Tuning a helical minibinder against a LytTR-type domain

The target is an HTH LytTR-type domain-containing protein from Bacillota, and the sequence used here may cover just one domain of it.

Target sequence: MIIKTSWENDMPLNELHIHANLKNKKEVESILLKIEKSQVLPLINPLNNRIVKVEINRISSIESYTQSSIVRVSNEKQEYFIQKRLKELDYLNQYGLFRVNNSVMVNLADVQSFQVIENARLEVSTVDNRSYIVSRHYAKKIKEELSCSNI

Starting binder, a 71-residue minibinder: QEEELSEAEKRALRFFAFELRLEFQAKGEPEALRIAQEVYRLVQAEPVDLRELRRALRRLRRAYREFRRRQ

Predicted complex (target, then binder):
């Protein structure tokens, strides 16, 4: 199977369009299933020490402290842990998780509102009614990501 | 007076207990690990039992000091 790619600036950011011969439907679906499975993050449930694989698109925020991070999942009260600092997690930018300050990443798909506040910062509010302060260093990038999400 | 813990204090205690748990697990300290898990459970309770939490924190800090002395 030959794979060709093209890039369209006016395509919605949350969409991937795949065009293939119908005879290849099963093979393409198998590839997509493998991609979906690779989009999980192994987390630690702190109540029982078990590893739980969580889909990255369900992650709402990640907060780092010293050597580890707390991971919050959308619509769950249970928090999880990962033995990584945020700089080891920067690859999650491709899944919509962006640093808002030195200790917090937020899934920008979960942001329902934001406002500019003093000292060139932002306040972002997520659908679960949590608020985060975007520090000056990150504010330009976060504002750009939030403003361009529907181009 | 039984003052509530702030969210920042709860967060710090959750990280403290979790990170010590990792160290105790790596070095084969099952009793200290159990104490760290208990601290995490107590800080997550609604409401937090401050008396039990303080007692567990004393035990955890003592277990950590003994652990460090053996290193």
């Amino acid at each position: 199977m030959i794979i060709k790619t093209s890039w369209e600036n006016d395509m919605p950011l949350n969409e991937l369009h795949i065009h293939a011969n119908l005879k290849n439907k099963k093979e393409v679906e198998s590839i997509l299933l493998k991609i979906e499975k690779s989009q999980v993050l192994p987390l630690i449930n702190p109540l029982n020490n078990r590893i739980v694989k969580v889909e990255i698109n369900r992650i709402s925020s990640i907060e780092s402290y010293t050597q580890s991070s707390i991971v919050r999942v959308s619509n769950e009260k249970q928090e999880y842990f990962i033995q990584k600092r945020l700089k080891e997690l920067d690859y999650l930018n491709q899944y919509g998780l962006f640093r808002v300050n030195n200790s917090v990443m937020v899934n920008l798909a979960d942001v329902q509102s934001f406002q500019v506040i003093e000292n060139a910062r932002l306040e972002v509010s997520t659908v679960d009614n949590r608020s985060y302060i975007v520090s000056r260093h990150y504010a330009k990038k976060i504002k750009e990501e939030l403003s361009c999400s529907n181009i | 007076q039984e003052e509530e813990l702030s969210e920042a204090e709860k967060r710090a205690l959750r990280f403290f207990a979790f990170e010590l748990r990792l160290e105790f697990q790596a070095k084969g300290e099952p009793e200290a690990l159990r104490i760290a898990q208990e601290v995490y459970r107590l800080v997550q309770a609604e409401p937090v039992d401050l008396r039990e939490l303080r007692r567990a924190l004393r035990r955890l800090r003592r277990a950590y000091r003994e652990f460090r002395r053996r290193q």

The site is a patch of strands and loops on the target. It takes in Ile44, the stretch from Pro46 to Asn49, the run from Glu63 to Ile70, and Glu79, Phe81 and Gln83. All the structures and binding effects below come from computation, and none from experiment. Each trial is compared with the baseline, meaning the best design so far. The first baseline is the starting binder, which has no reliably modelled position on the target.

Trial 1 makes two mutations in the binder's first helix, E7R and R11L, and predicted binding is improved. The binder now settles into a defined pose, with Arg7 forming a salt bridge to the target's Glu63 and Leu11 lying against that same residue. A positive side chain suits this acidic neighbour better than a negative one, and leucine can cover the nonpolar stem of the glutamate. Since the mutations arrive together, neither can be credited alone. Both are carried forward.

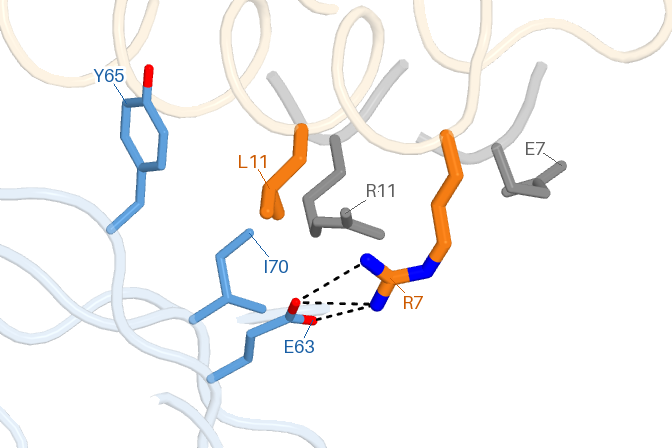
E7R and R11L near the target's Glu63, Tyr65 and Ile70, with old side chains in gray, new ones in orange and target residues in blue. Here and below, any dashes link polar atoms that lie close in one sampled model; the discussion ignores those that don't recur across predictions.

Trial 2 is F15L, also in the first helix, and predicted affinity falls sharply. The binder's Phe15 rests against the target's Tyr65, Ser68, Ser69, Ile70 and Phe81, whereas the leucine variant cannot be placed with confidence. Leucine is still hydrophobic, so the likely loss is the broad, flat ring that spans this partly aromatic surface. Phe15 stays.

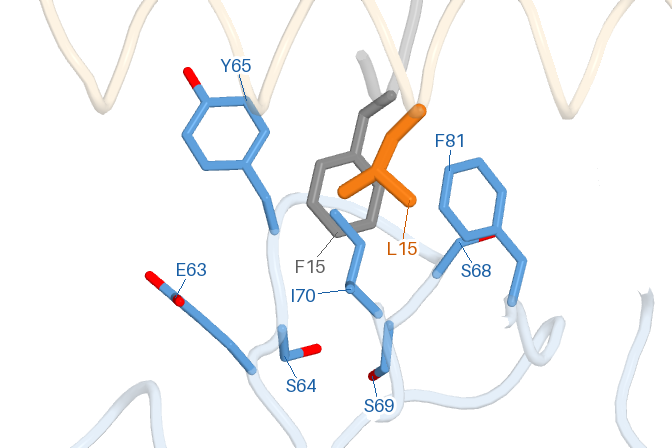
F15L beside the target's Tyr65, Ser68, Ser69, Ile70 and Phe81.

Trial 3 moves to the second helix with Q37Y, which leaves predicted binding essentially unchanged. Gln37 only grazes the target's Leu47, and tyrosine makes fuller contact with it. A ring against a leucine is reasonable chemistry, but here it brings no clear benefit, and the baseline keeps glutamine.

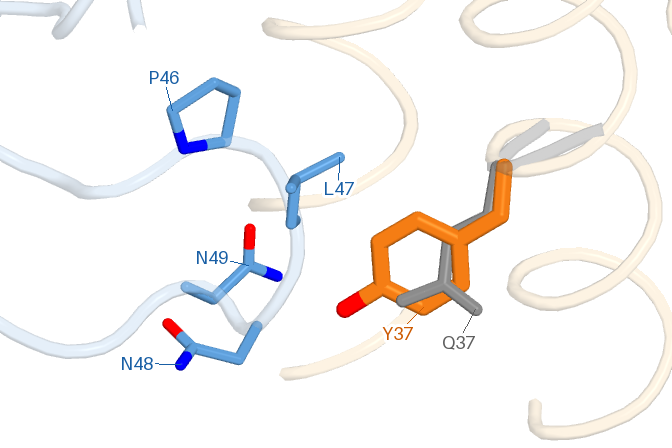
Q37Y next to the target's loop from Pro46 to Asn49.

With R21S in trial 4, predicted affinity is much higher. Arg21, in the first helix, lies against the target's Pro46 and hydrogen bonds to its backbone and to Asn49. Serine retains only the bond to Asn49, but the surrounding interface shifts. The binder's Phe18 gains contact with Pro46, Glu19 hydrogen bonds to the target's Thr66, and Gln37 sits more firmly on Leu47. In exchange, Phe18 leaves Gln83, Leu22 leaves Asn49 and Tyr40 leaves Leu47. My reading is that the long arginine crowds the loop, and a short polar side chain lets its neighbours seat better. Ser21 joins the baseline.

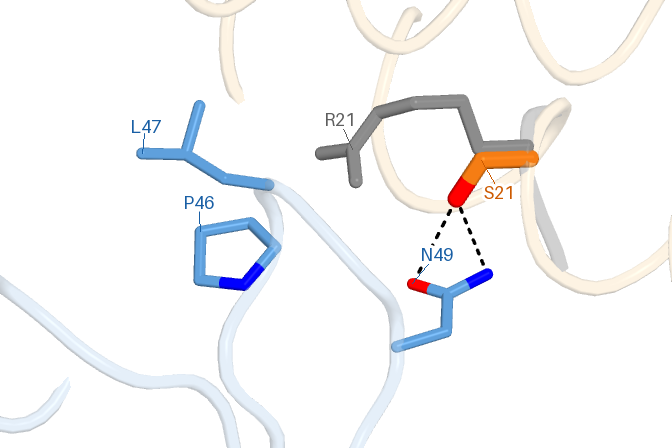
R21S with the target's Pro46, Leu47 and Asn49.

Trial 5 combines F18Q in the first helix with Q44H in the second, and predicted binding is greatly reduced. In the baseline, the binder's Phe18 covers the target's Ile44, Pro46 and Phe81, while its Gln44 just brushes Glu79. The variant has no dependable pose. Putting a polar amide on that hydrophobic patch is the more obvious suspect, but the histidine is not tested separately and could contribute. Neither mutation is kept.

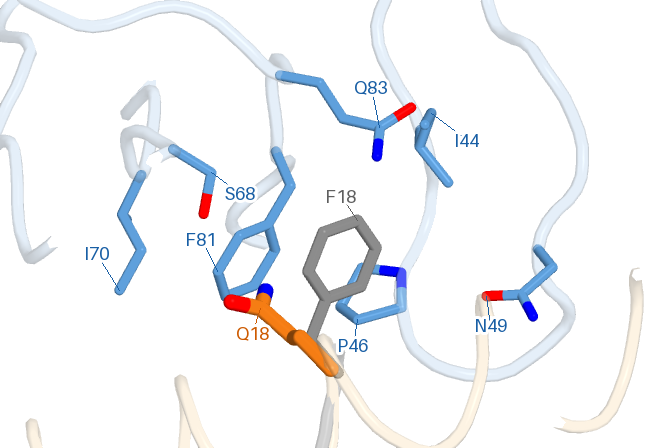
F18Q, with the variant laid onto the earlier design's pose, near the target's Ile44, Pro46 and Phe81.

In trial 6, E19L lowers predicted affinity. Glu19, in the first helix, hydrogen bonds to the target's Thr66. Leucine cannot do that, and only skims Ser68 and Gln83. The binder's Tyr40 regains contact with Leu47, evidently without making up the difference. This polar edge of the site seems to prefer a hydrogen-bonding partner, and Glu19 remains.

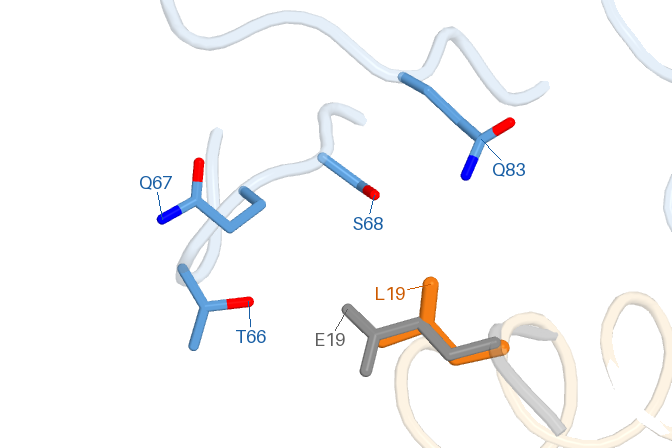
E19L among the target's Thr66, Gln67, Ser68 and Gln83.

Trial 7 puts Y40E into the second helix, and predicted affinity drops steeply. Tyr40 lies against the target's Pro46, Glu79 and Phe81 and also hydrogen bonds to Glu79. With glutamate, no trustworthy pose emerges. The mutation removes the ring and would bring a negative charge close to another, and either could account for the result. The baseline holds on to Tyr40.

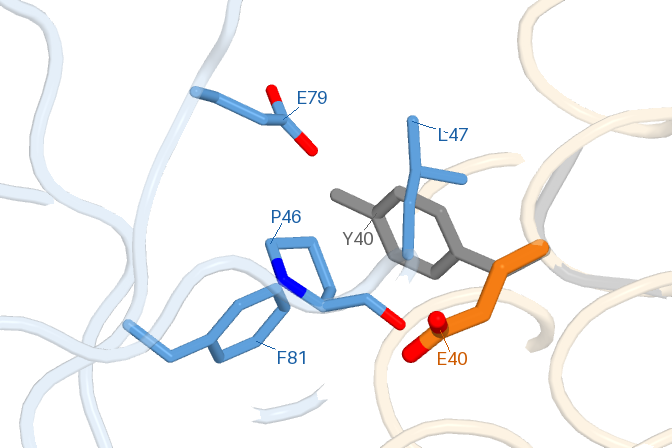
Y40E, with the variant laid onto the earlier design's pose, beside the target's Pro46, Leu47, Glu79 and Phe81.

Trial 8 is Q37Y again, now on the baseline containing Ser21, and predicted affinity rises. Where Gln37 contacts only Leu47, Tyr37 lies along the target's Pro46, Leu47, Asn48 and Asn49, with hydrogen bonds to the Asn48 backbone and to Asn49. The binder's Tyr40 also picks up Leu47. The only sequence difference from trial 3 is at position 21, so removing the arginine plausibly opens this loop to the tyrosine. A neutral mutation can be worth retesting once a neighbour has changed. Tyr37 is carried forward.

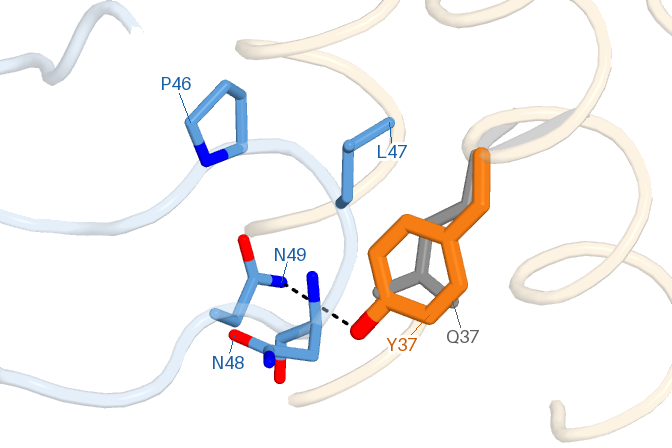
Q37Y in the Ser21 background, with the target's Pro46, Leu47, Asn48 and Asn49.

For L33S in trial 9, predicted affinity is far lower. Leu33, in the second helix, makes only glancing contact with the target's Asn49, yet the serine variant loses any convincing pose. The contacts do not explain so large an effect. Leucine may support the helix or its packing within the binder, though that is a guess. Leu33 is retained.

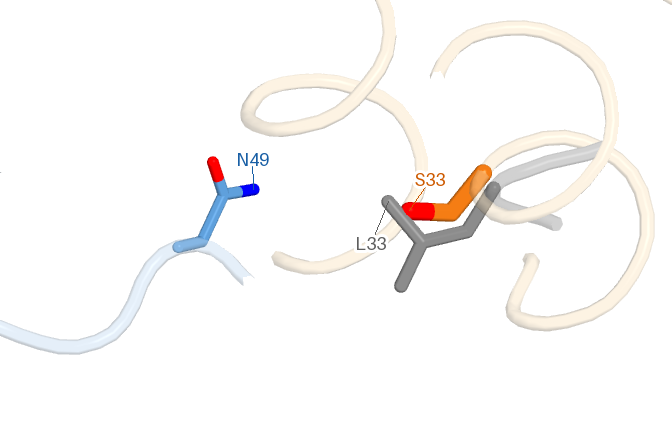
L33S, with the variant laid onto the earlier design's pose, near the target's Asn49.

Trial 10, A12G, makes little difference to predicted binding. Ala12, in the first helix, touches the target's Tyr65, and glycine leaves only a trace of that contact. The methyl group appears to contribute little, and with nothing gained the baseline keeps alanine.

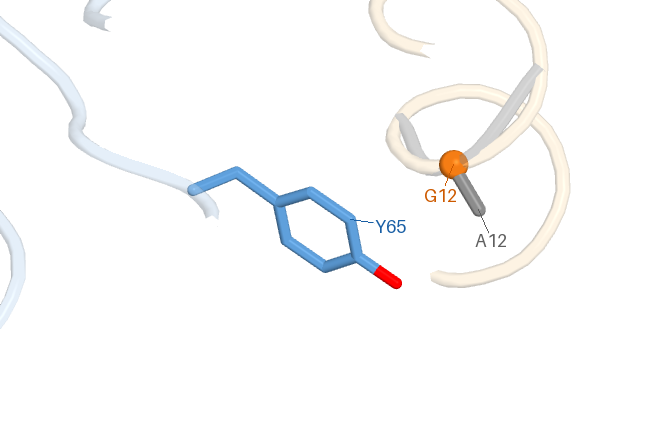
A12G next to the target's Tyr65.

Trial 11 tests F15N, and predicted binding is strongly reduced. Asparagine still reaches the target's Tyr65 and Phe81, but gives up Ser68, Ser69 and Ile70. The hydrogen bond from the binder's Gln44 to Glu79 disappears too. As with leucine, a smaller side chain seems unable to fill the space, and this one is polar as well. The mutation is dropped.

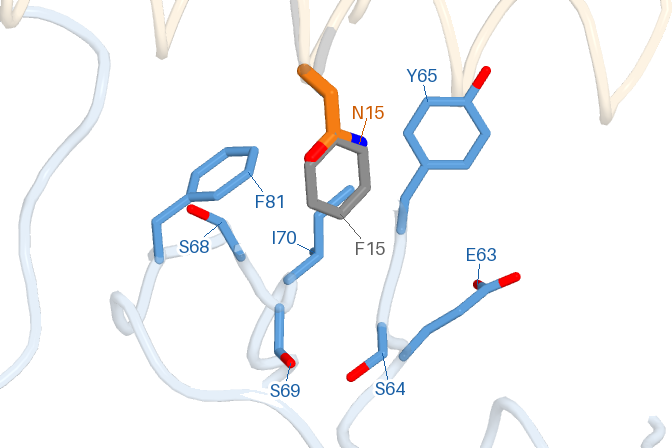
F15N with the target's Tyr65, Ser68, Ser69, Ile70 and Phe81.

Trial 12 pairs F15Y with Y37R, and predicted affinity falls a long way. Tyr15 preserves the phenylalanine's contacts and adds hydrogen bonds to the target's backbone at Glu63, Tyr65, Ser68 and Ile70. Arg37 lies against Leu47 and Asn48 and bonds to their backbones, but loses Pro46 and Asn49. Elsewhere, the binder's Leu22 gains Asn49, Arg14 comes off Ile70, and Gln44 loses its bond to Glu79. Burying a hydroxyl may be costly, or arginine may fit the loop poorly, and this trial cannot separate the two. Added hydrogen bonds are no guarantee of a better prediction, and both mutations are discarded.

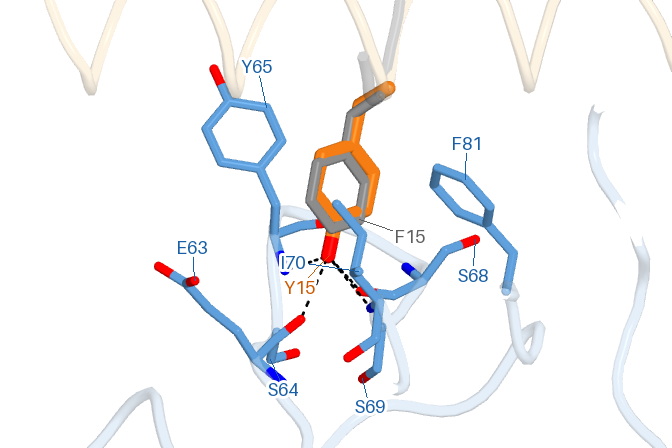
F15Y near the target's Glu63, Tyr65, Ser68, Ile70 and Phe81.

In trial 13, Y40K gives much lower predicted affinity. Lysine keeps contact with the target's Pro46 and Leu47 and hydrogen bonds to the Pro46 backbone and Asn49, but it abandons Glu79 and Phe81. The first helix is disturbed as well: Leu11 loses Glu63, Ala12 loses Tyr65, Arg14 trades Ile70 for Phe81, Leu22 meets Asn49, and Arg7 ends up near the target's like-charged Arg72. Both charges have now fared badly at position 40, which suggests that the tyrosine's ring and reach matter more than charge. Tyr40 stays.

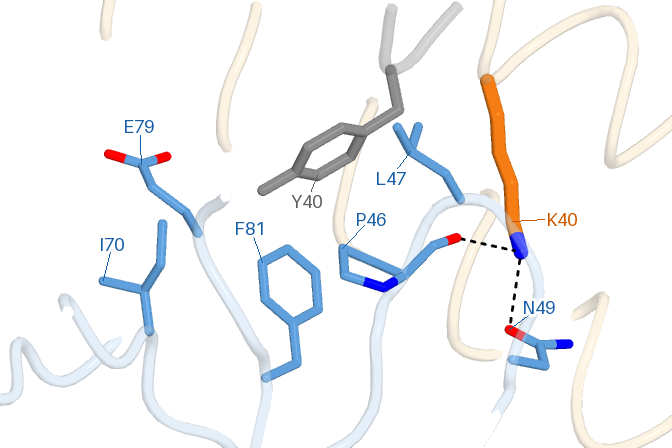
Y40K with the target's Pro46, Leu47, Asn49, Glu79 and Phe81.

Trial 14 introduces F15K, and predicted binding is again greatly reduced. The binder adopts a different pose, in which Lys15 has none of the phenylalanine's partners and only brushes the target's Ser147. A flexible, charged side chain presumably cannot anchor the helix on the Tyr65, Ile70 and Phe81 surface. The baseline is unaltered.

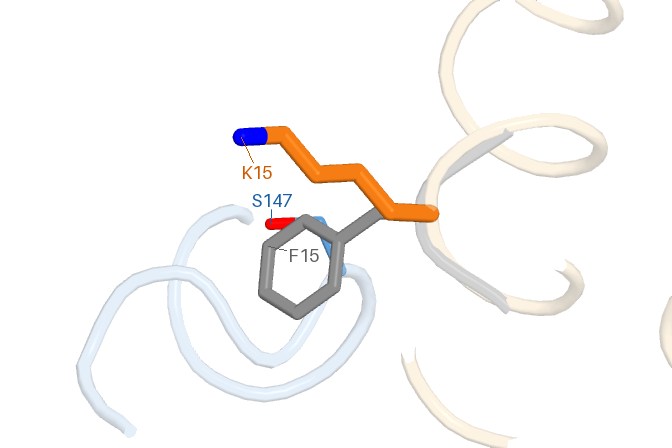
F15K, with the old binder laid onto the new pose, near the target's Ser147.

With L22H in trial 15, predicted affinity falls heavily. Leu22, in the first helix, rests against the target's Gln83, and the histidine variant has no well-defined pose. A more polar, rigid ring may fit badly here, although that modest contact hardly explains the size of the loss. Leucine is kept.

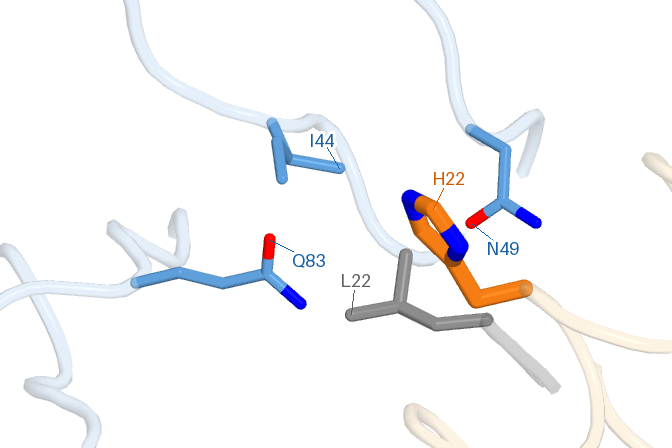
L22H with the target's Ile44, Asn49 and Gln83.

Trial 16 is L11Y, and predicted affinity is much lower. Like leucine, tyrosine lies against the target's Glu63 and Tyr65, and it adds a hydrogen bond to the Ser64 backbone. However, the binder's Arg7 loses its salt bridge to Glu63, and Gln44 loses its bond to Glu79. The larger ring probably nudges the binder away from these partners. The mutation is not adopted.

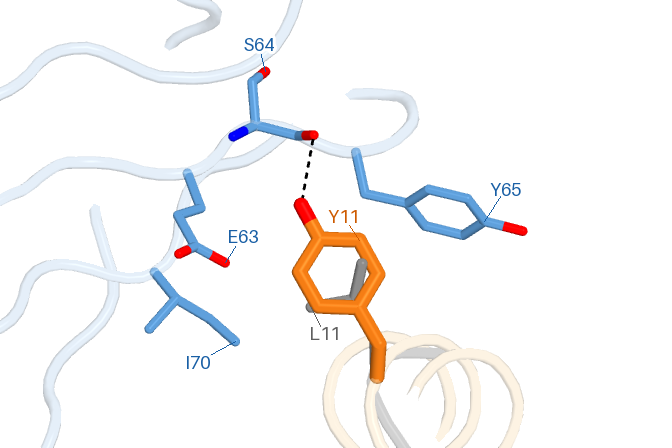
L11Y beside the target's Glu63, Ser64, Tyr65 and Ile70.

The best design overall is the one from trial 8, carrying E7R, R11L, R21S and Q37Y. Its predicted binding is far better than that of the starting binder, and its interface is modelled with confidence.

Final binder: QEEELSRAEKLALRFFAFELSLEFQAKGEPEALRIAYEVYRLVQAEPVDLRELRRALRRLRRAYREFRRRQ

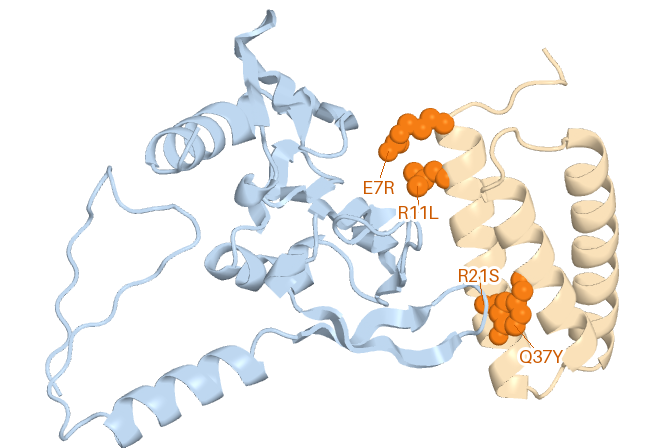
The whole final complex, with the target in pale blue, the binder in pale orange and the side chains that differ from the start as orange spheres.

For this target, the predictions favor an aromatic centre on the binder. Phe15 covers the target's Tyr65, Ile70 and Phe81, and Tyr40 spans Pro46, Leu47, Glu79 and Phe81. Phe18 sits on Ile44, Pro46 and Phe81, though it is only tested in a double mutation. At the target's Pro46 to Asn49 loop, the favored combination is a small polar residue at binder position 21 and a tyrosine at 37 that can both pack and hydrogen bond.

Around that centre, the predictions favor Arg7 with a compact Leu11 at the target's Glu63, and a hydrogen-bonding Glu19 facing Thr66. The binder's Arg14 and Gln44 pair with Glu79 and its Gln25 with Asn49, but their separate contributions are untested. Leu22 and Leu33 are worth keeping despite their modest contacts, while position 12 tolerates glycine. The changes to avoid are smaller or charged replacements for Phe15, either charge at 40, a long arginine at 21, a bulky ring at 11, and new hydrogen bonds that come at the expense of the existing fit.